Scientist: The target is the fibronectin type-III domain of human obscurin-like protein 1: PPGPPILAEMFKGHKNTVLLTWKPPEPAPETPFIYRLERQEVGSEDWIQCFSIEKAGAVEVPGDCVPSEGDYRFRICTVSGHGRSPHVVFHGSAHLVPT

The starting design is a 66-residue minibinder: MSIKLKRINGNLIVELDDGKTYIVESYAEYRSHKDGTIYIAFRFKNFNIVAELDKKGKLEIVSMMK

The two are predicted to dock like this:
């Protein structure tokens, strides 16, 4: 099964959005896979899926994607027919407001 | 996939490899602290693109989301 994404990074430049970037696992996967992105409100133990991403190295998360105003953390893994990789947690948090 | 930027009648336009064009409603630039990579996030009416600026100065799409 594919390993986790590498070089995961968060940017907090846009008002009420966050940009998440990453690179594919190393070594390059031989099987089809997707990325699964999850969010966690700071203070909660729960990770909630927010995106399934194919053939991409970035996603822009708008405030529309969260249920309440708060600080959010993100993590990402790969998913294939052979299973799921360990998660990689993006460093830091981003404040988001539902619109 | 690569993109081209054009300015037509005061609008910033992104042209995709298939020749289709889209008006950019907003964009922002980001620089990676890990390796210096520059990303540009483009917002269009019905979708968004994130592009990476490669070593040769070309913009390559790394994400396209509705």
């Amino acid at each position: 099964p594919p390993g986790p994404p590498i070089l995961a990074e968060m940017f907090k430049g846009h008002k009420n959005t966050v940009l998440l970037t990453w690179k594919p696992p190393e070594p390059a996967p031989e099987t089809p896979f997707i990325y699964r992105l999850e969010r966690q409100e700071v203070g909660s133990e729960d990770w909630i899926q927010c995106f399934s991403i194919e053939k991409a190295g970035a996603v822009e998360v708008p405030g529309d994607c969260v249920p309440s105003e708060g600080d959010y953390r993100f993590r990402i893994c790969t998913v294939s027919g052979h299973g799921r990789s360990p998660h990689v947690v993006f460093h830091g948090s981003a404040h988001l407001v539902p619109t | 996939m690569s993109i081209k930027l054009k300015r037509i009648n005061g609008n910033l336009i992104v042209e995709l490899d298939d020749g289709k064009t889209y008006i950019v409603e907003s964009y922002a630039e980001y620089r990676s602290h890990k390796d210096g990579t520059i990303y540009i996030a483009f917002r269009f009416k019905n979708f968004n693109i994130v592009a990476e600026l490669d070593k040769k100065g070309k913009l390559e799409i790394v994400s396209m989301m509705k």

Where do they meet?

Colleague: Binder strands 4 to 7 cover a target sheet bearing E9, F11, L19, T21, K23, A58 and E60, while a binder loop reaches target L7 and A8. All structures and changes in binding here are predictions, not measurements.

Scientist: Binder S32, in strand 4, hydrogen-bonds to target E9, and Y39, in strand 5, rests against target F11 and T21. Does S32R+Y39S help or hurt?

Colleague: It hurts predicted binding badly. No reliable pose emerges, and this mutant alone cannot show which edit is responsible.

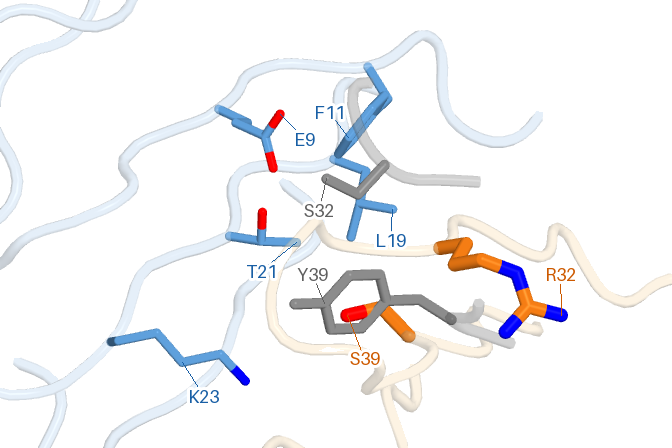
S32R+Y39S near target E9, F11 and T21, with old side chains gray, new ones orange and target residues blue. The close-ups each come from a single predicted structure, whose polar contacts are dashed; the text follows the consensus of the predictions, so the two can differ.

Scientist: Binder loop residue K34 touches target L7 and E9 and hydrogen-bonds to the A8 backbone. Is K34F beneficial?

Colleague: Yes, it is predicted to be, and this becomes the parent sequence. The ring lies against all three residues, and covering nonpolar L7 probably outweighs the lost hydrogen bond.

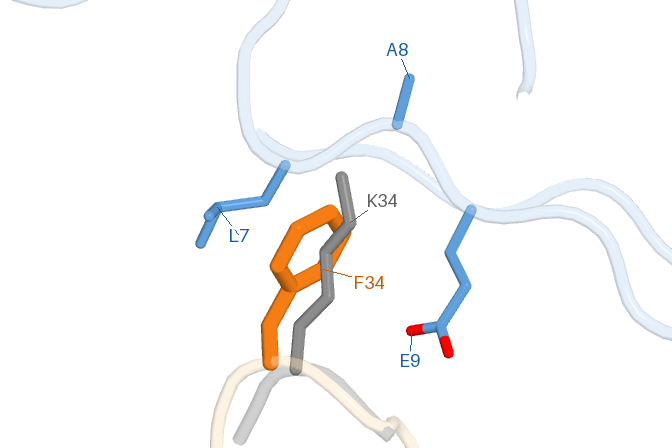
K34F beside target L7, A8 and E9.

Scientist: Binder A41, in strand 5, grazes target E60, and E52, in strand 6, forms a salt bridge with target K23. Which binds more strongly, A41S+E52Q or the parent sequence?

Colleague: Neither; they look equivalent in the model. S41 hydrogen-bonds to target H14 and E60, while Q52 hardly reaches K23. The edits could cancel, or both could matter little.

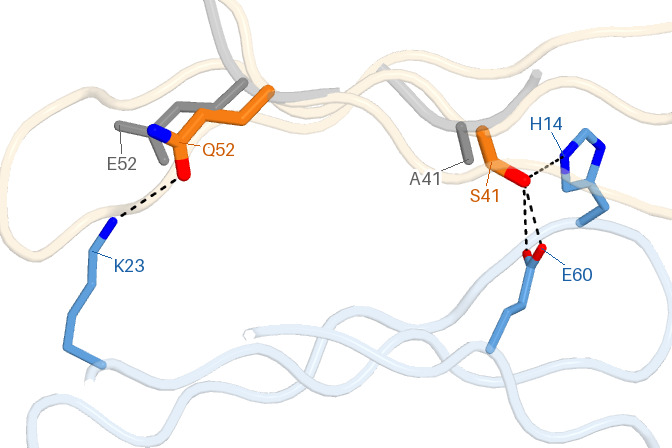
A41S+E52Q with target H14, K23 and E60.

Scientist: Does A41S alone, replacing that alanine beside target E60, help or hurt?

Colleague: Neither, by prediction, so the parent sequence stays. Serine hydrogen-bonds to E60 without evident benefit, which suggests the salt bridge lost in the previous mutant is worth little too.

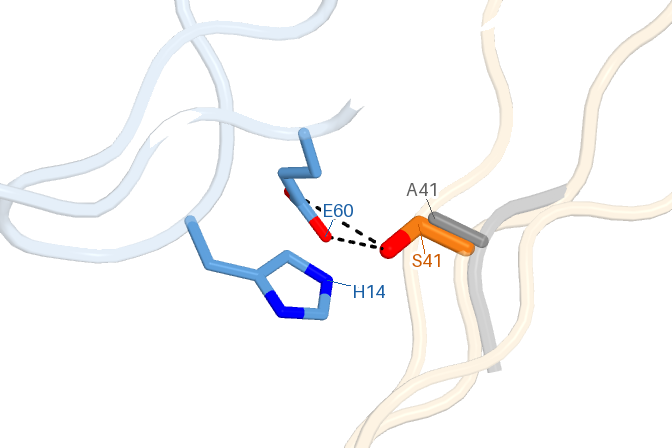
A41S near target H14 and E60.

Scientist: Binder E29, in strand 4, has no stable target contact, while F34 covers target L7, A8 and E9. Is E29L+F34K beneficial?

Colleague: No, it is computed to be detrimental. L29 makes no lasting contact, and K34 regains its hydrogen bond to A8. Losing the ring is the likely cost, since that reverses the earlier gain.

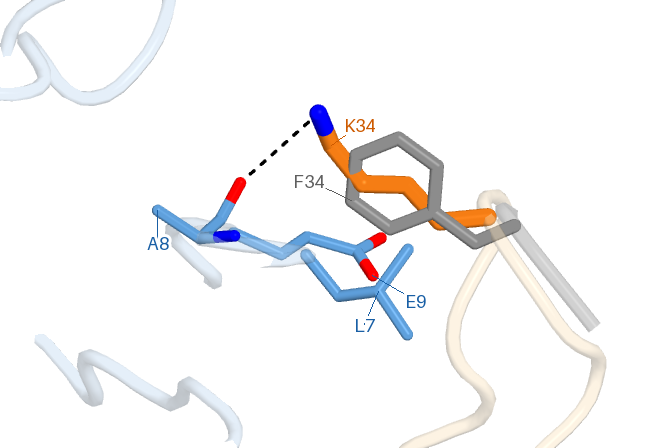
F34K beside target L7, A8 and E9.

Scientist: Binder K20, in strand 3, also lacks a stable target contact. How does K20S rank against the parent sequence?

Colleague: Their predicted binding is about equal. Serine stays clear of the target too, presumably explaining the indifference.

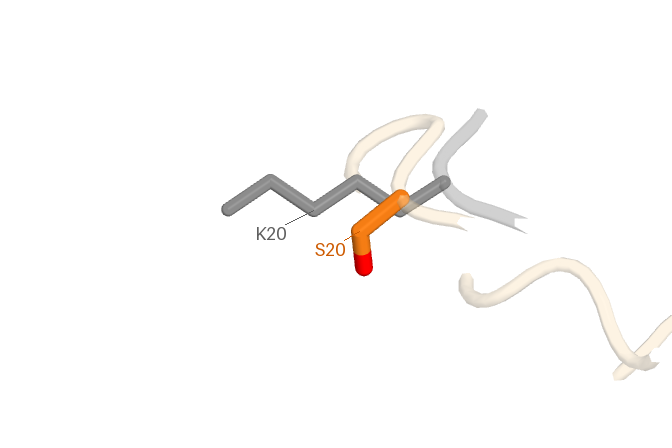
K20S, with no target residue close enough to draw.

Scientist: In binder strand 4, A28 touches target H14 and S32 bonds to target E9. Does A28L+S32Y help or hurt?

Colleague: It hurts greatly in the prediction, leaving no dependable pose. Both edits add bulk, so crowding at either position is plausible.

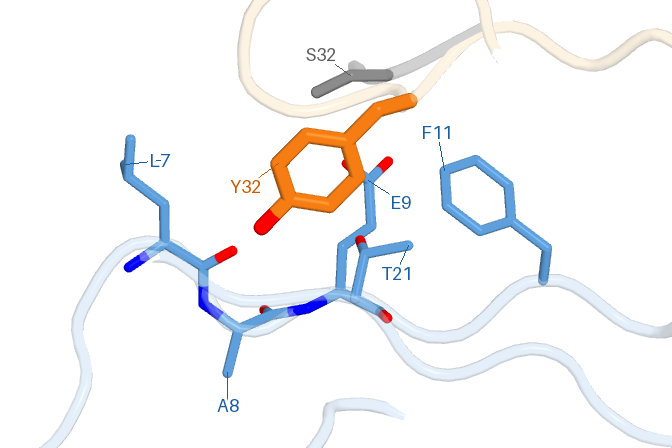
S32Y laid onto the earlier design's pose, near target L7, E9 and F11.

Scientist: Can S32M alone, replacing the hydroxyl that bonds to target E9, be regarded as beneficial?

Colleague: No, it is predicted to be severely detrimental. Again the binder has no trustworthy placement. Changing this serine is enough, perhaps because the site needs something small and polar.

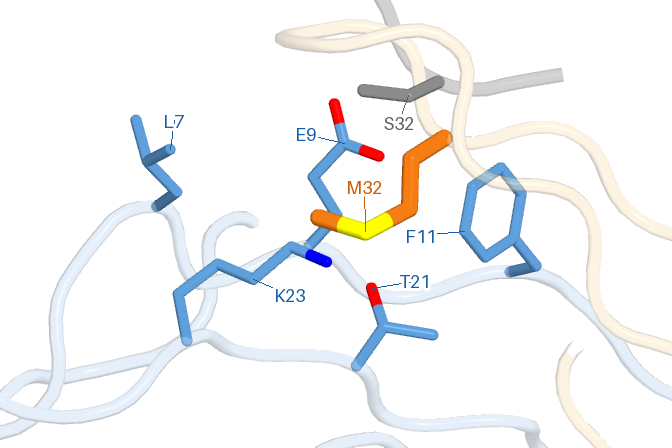
S32M among target E9, F11 and T21.

Scientist: In binder strand 6, N48 hydrogen-bonds to target E60, and V50 sits against target L19 and A58. Which binds more strongly, N48S+V50I or the parent sequence?

Colleague: Neither is predicted to lead. S48 only brushes E60, while I50 keeps both nonpolar contacts. The patch apparently accommodates the extra carbon. K34F remains the only edit carried forward.

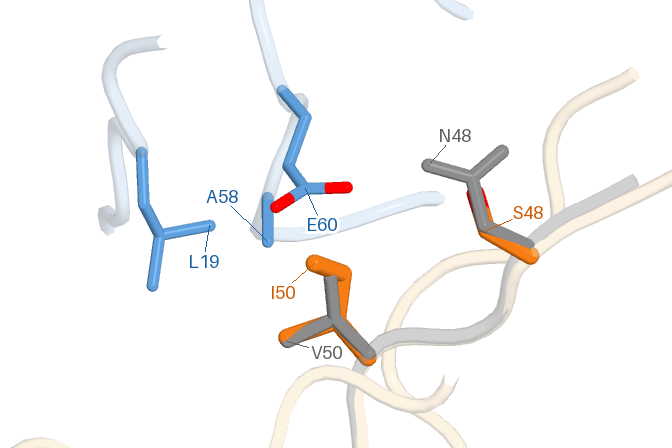
N48S+V50I with target L19, A58 and E60.

Scientist: Binder F34 covers target L7, A8 and E9, and V62, in strand 7, bonds backbone to backbone with target G57. Does F34L+V62L help or hurt?

Colleague: It helps modelled binding and becomes the parent sequence. L34 keeps L7 and E9, and binder D35 now touches L7. L62 trades the G57 bond for contact with target A58, which binder S63 releases. Nonpolar fit may improve, but neither edit can take sole credit.

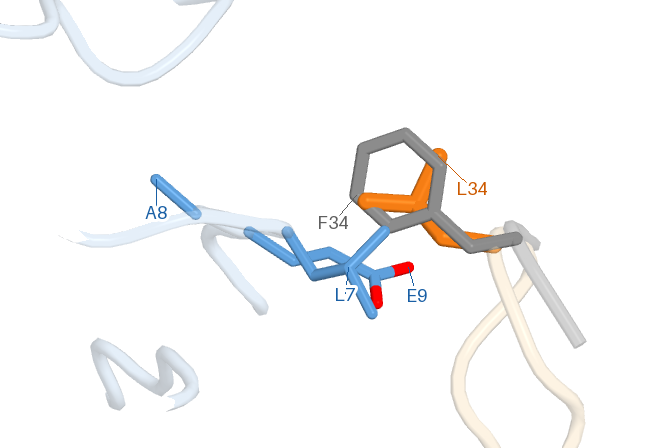
F34L beside target L7, A8 and E9.

Scientist: Binder E29 still has no stable partner on the target, and A41 grazes target E60. Is E29V+A41S beneficial?

Colleague: Yes, the prediction favors it, and both edits join the parent sequence. S41 and binder N48 hydrogen-bond to E60, while V29 makes no lasting contact. Since A41S was neutral earlier, the contacts don't readily explain this. Valine's preference for strands might contribute.

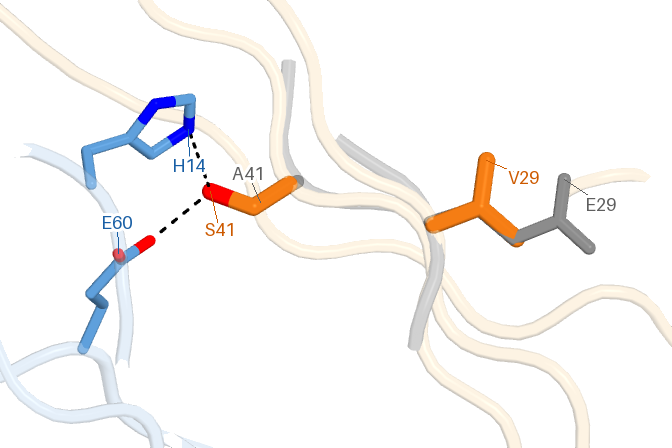
E29V+A41S with target H14 and E60.

Scientist: Binder loop residue H33 bonds through its backbone to target E9, and S41 bonds to target E60. How does H33K+S41Q rank against the parent sequence?

Colleague: The mutant is predicted to be stronger and takes its place. Both bonds persist. Binder R43 gains a salt bridge to E60 as N48 lets go, and L62 regains its bond to target G57. The longer glutamine may favor this arrangement around E60, though K33 could contribute to the gain.

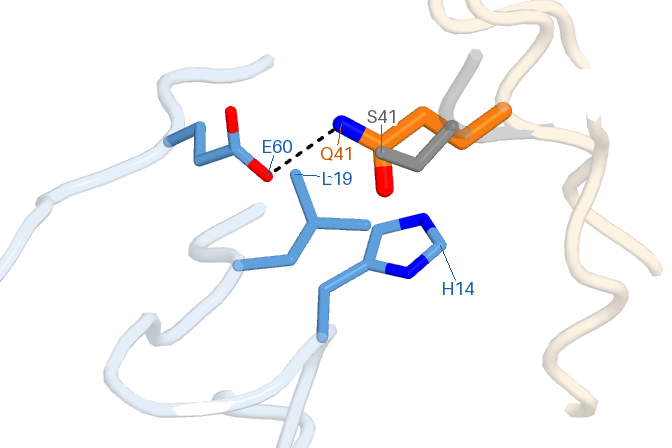
S41Q near target H14, L19 and E60.

Scientist: Binder S32 still hydrogen-bonds to target E9. Does S32Q help or hurt?

Colleague: It hurts computed binding badly. Glutamine bonds to E9 and the target L7 backbone, yet binder Y30 loses contact with target G13, and L34 with E9. Hydrogen bonding is apparently not enough: a longer side chain probably pushes its neighbors off the surface, consistent with arginine, tyrosine and methionine here.

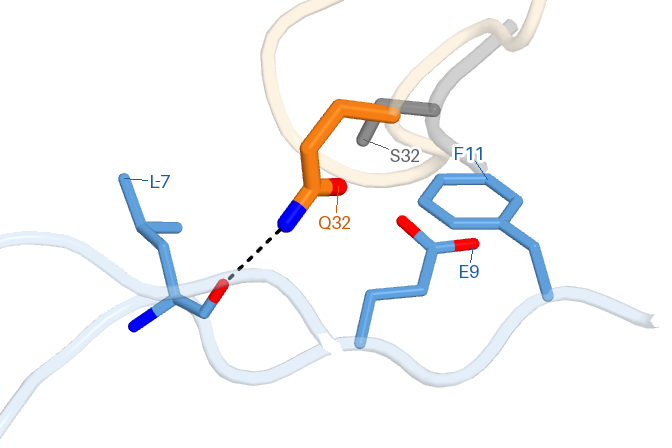
S32Q among target L7, E9 and F11.

Scientist: Binder M65, in strand 7, lies against target V59 and E60. Is M65V beneficial?

Colleague: No, it is expected to be detrimental. Valine holds no stable contact, probably because it lacks methionine's reach.

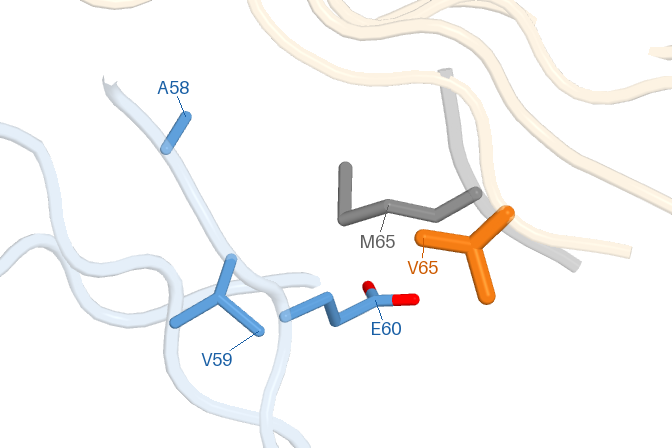
M65V near target A58, V59 and E60.

Scientist: Binder Y39 rests on target F11 and T21. Which binds more strongly, Y39A or the parent sequence?

Colleague: Neither; the predictions are similar, and tyrosine stays. Alanine loses those contacts, so they seem to add little. That also points toward S32R as the main problem in the first mutant.

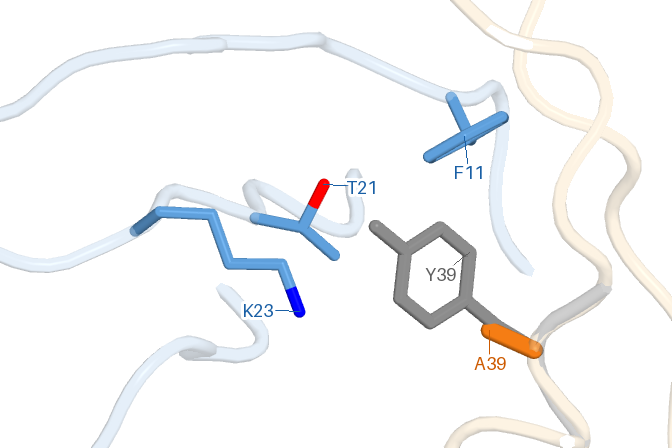
Y39A with target F11, T21 and K23.

Scientist: Binder Q41 hydrogen-bonds to target E60. Does Q41A help or hurt?

Colleague: It hurts, according to the model. Alanine scarcely reaches E60, binder R43 no longer leans on target H14, and strand 7 loses its bonds to the target G57 and A58 backbone. Glutamine seems to support the surrounding contacts, perhaps through a reach that serine lacks.

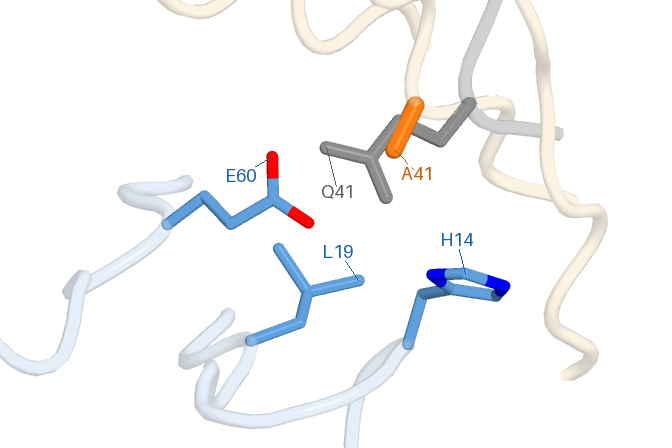
Q41A near target H14, L19 and E60.

Scientist: Binder L34 touches target L7 and E9. How does L34K rank against the parent sequence?

Colleague: The parent sequence is predicted to bind far more strongly. Lysine finds no stable contact and the binder shifts. The starting design accommodates lysine here, but this version seems to depend on a nonpolar anchor.

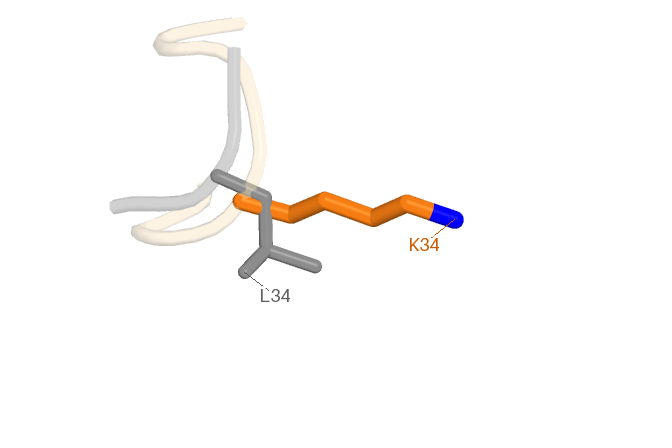
L34K with the old binder laid onto the new pose and no target residue close enough to draw.

Scientist: Besides that L34 contact with L7 and E9, binder S63, in strand 7, touches target A58 and bonds to its backbone. Is L34E+S63A beneficial?

Colleague: No, it is predicted to be highly detrimental, with no credible pose. Glutamate may be repelled by target E9, and alanine lacks serine's hydroxyl, but their effects cannot be separated.

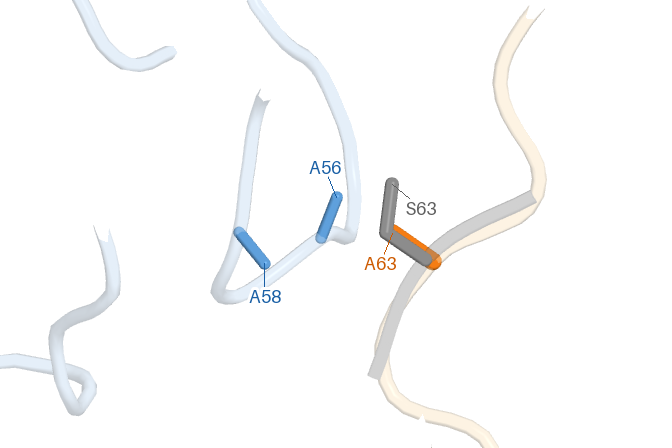
S63A laid onto the earlier design's pose, near target A56 and A58.

Scientist: Which design is best overall?

Colleague: The one carrying E29V+H33K+K34L+A41Q+V62L. It has a confidently modelled interface and far better predicted binding than the start: MSIKLKRINGNLIVELDDGKTYIVESYAVYRSKLDGTIYIQFRFKNFNIVAELDKKGKLEILSMMK

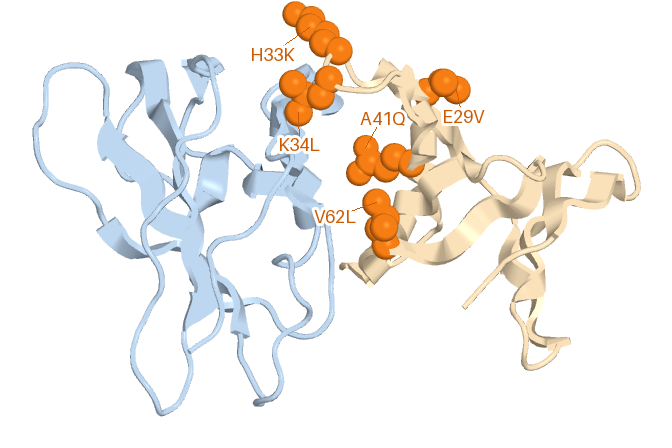
The final complex, with the target pale blue, the binder pale orange and side chains that differ from the start as orange spheres.

Scientist: What does this target want from a binder?

Colleague: The predictions favor a small serine at binder position 32 against target E9, a hydrophobic residue such as leucine at 34 against target L7, glutamine at 41 toward target E60, and methionine's reach at 65 beside target V59. Around these, binder Y30 covers target F11 and L19, R43 pairs with E60, and strand 7 bonds to the target backbone at G57 and A58, though no single edit tests those contributions.

The binder's Y39 ring and E52 salt bridge appear more dispensable. The predictions argue against shortening 41 to alanine or 65 to valine, and most strongly against charge at 34 or added bulk at 32.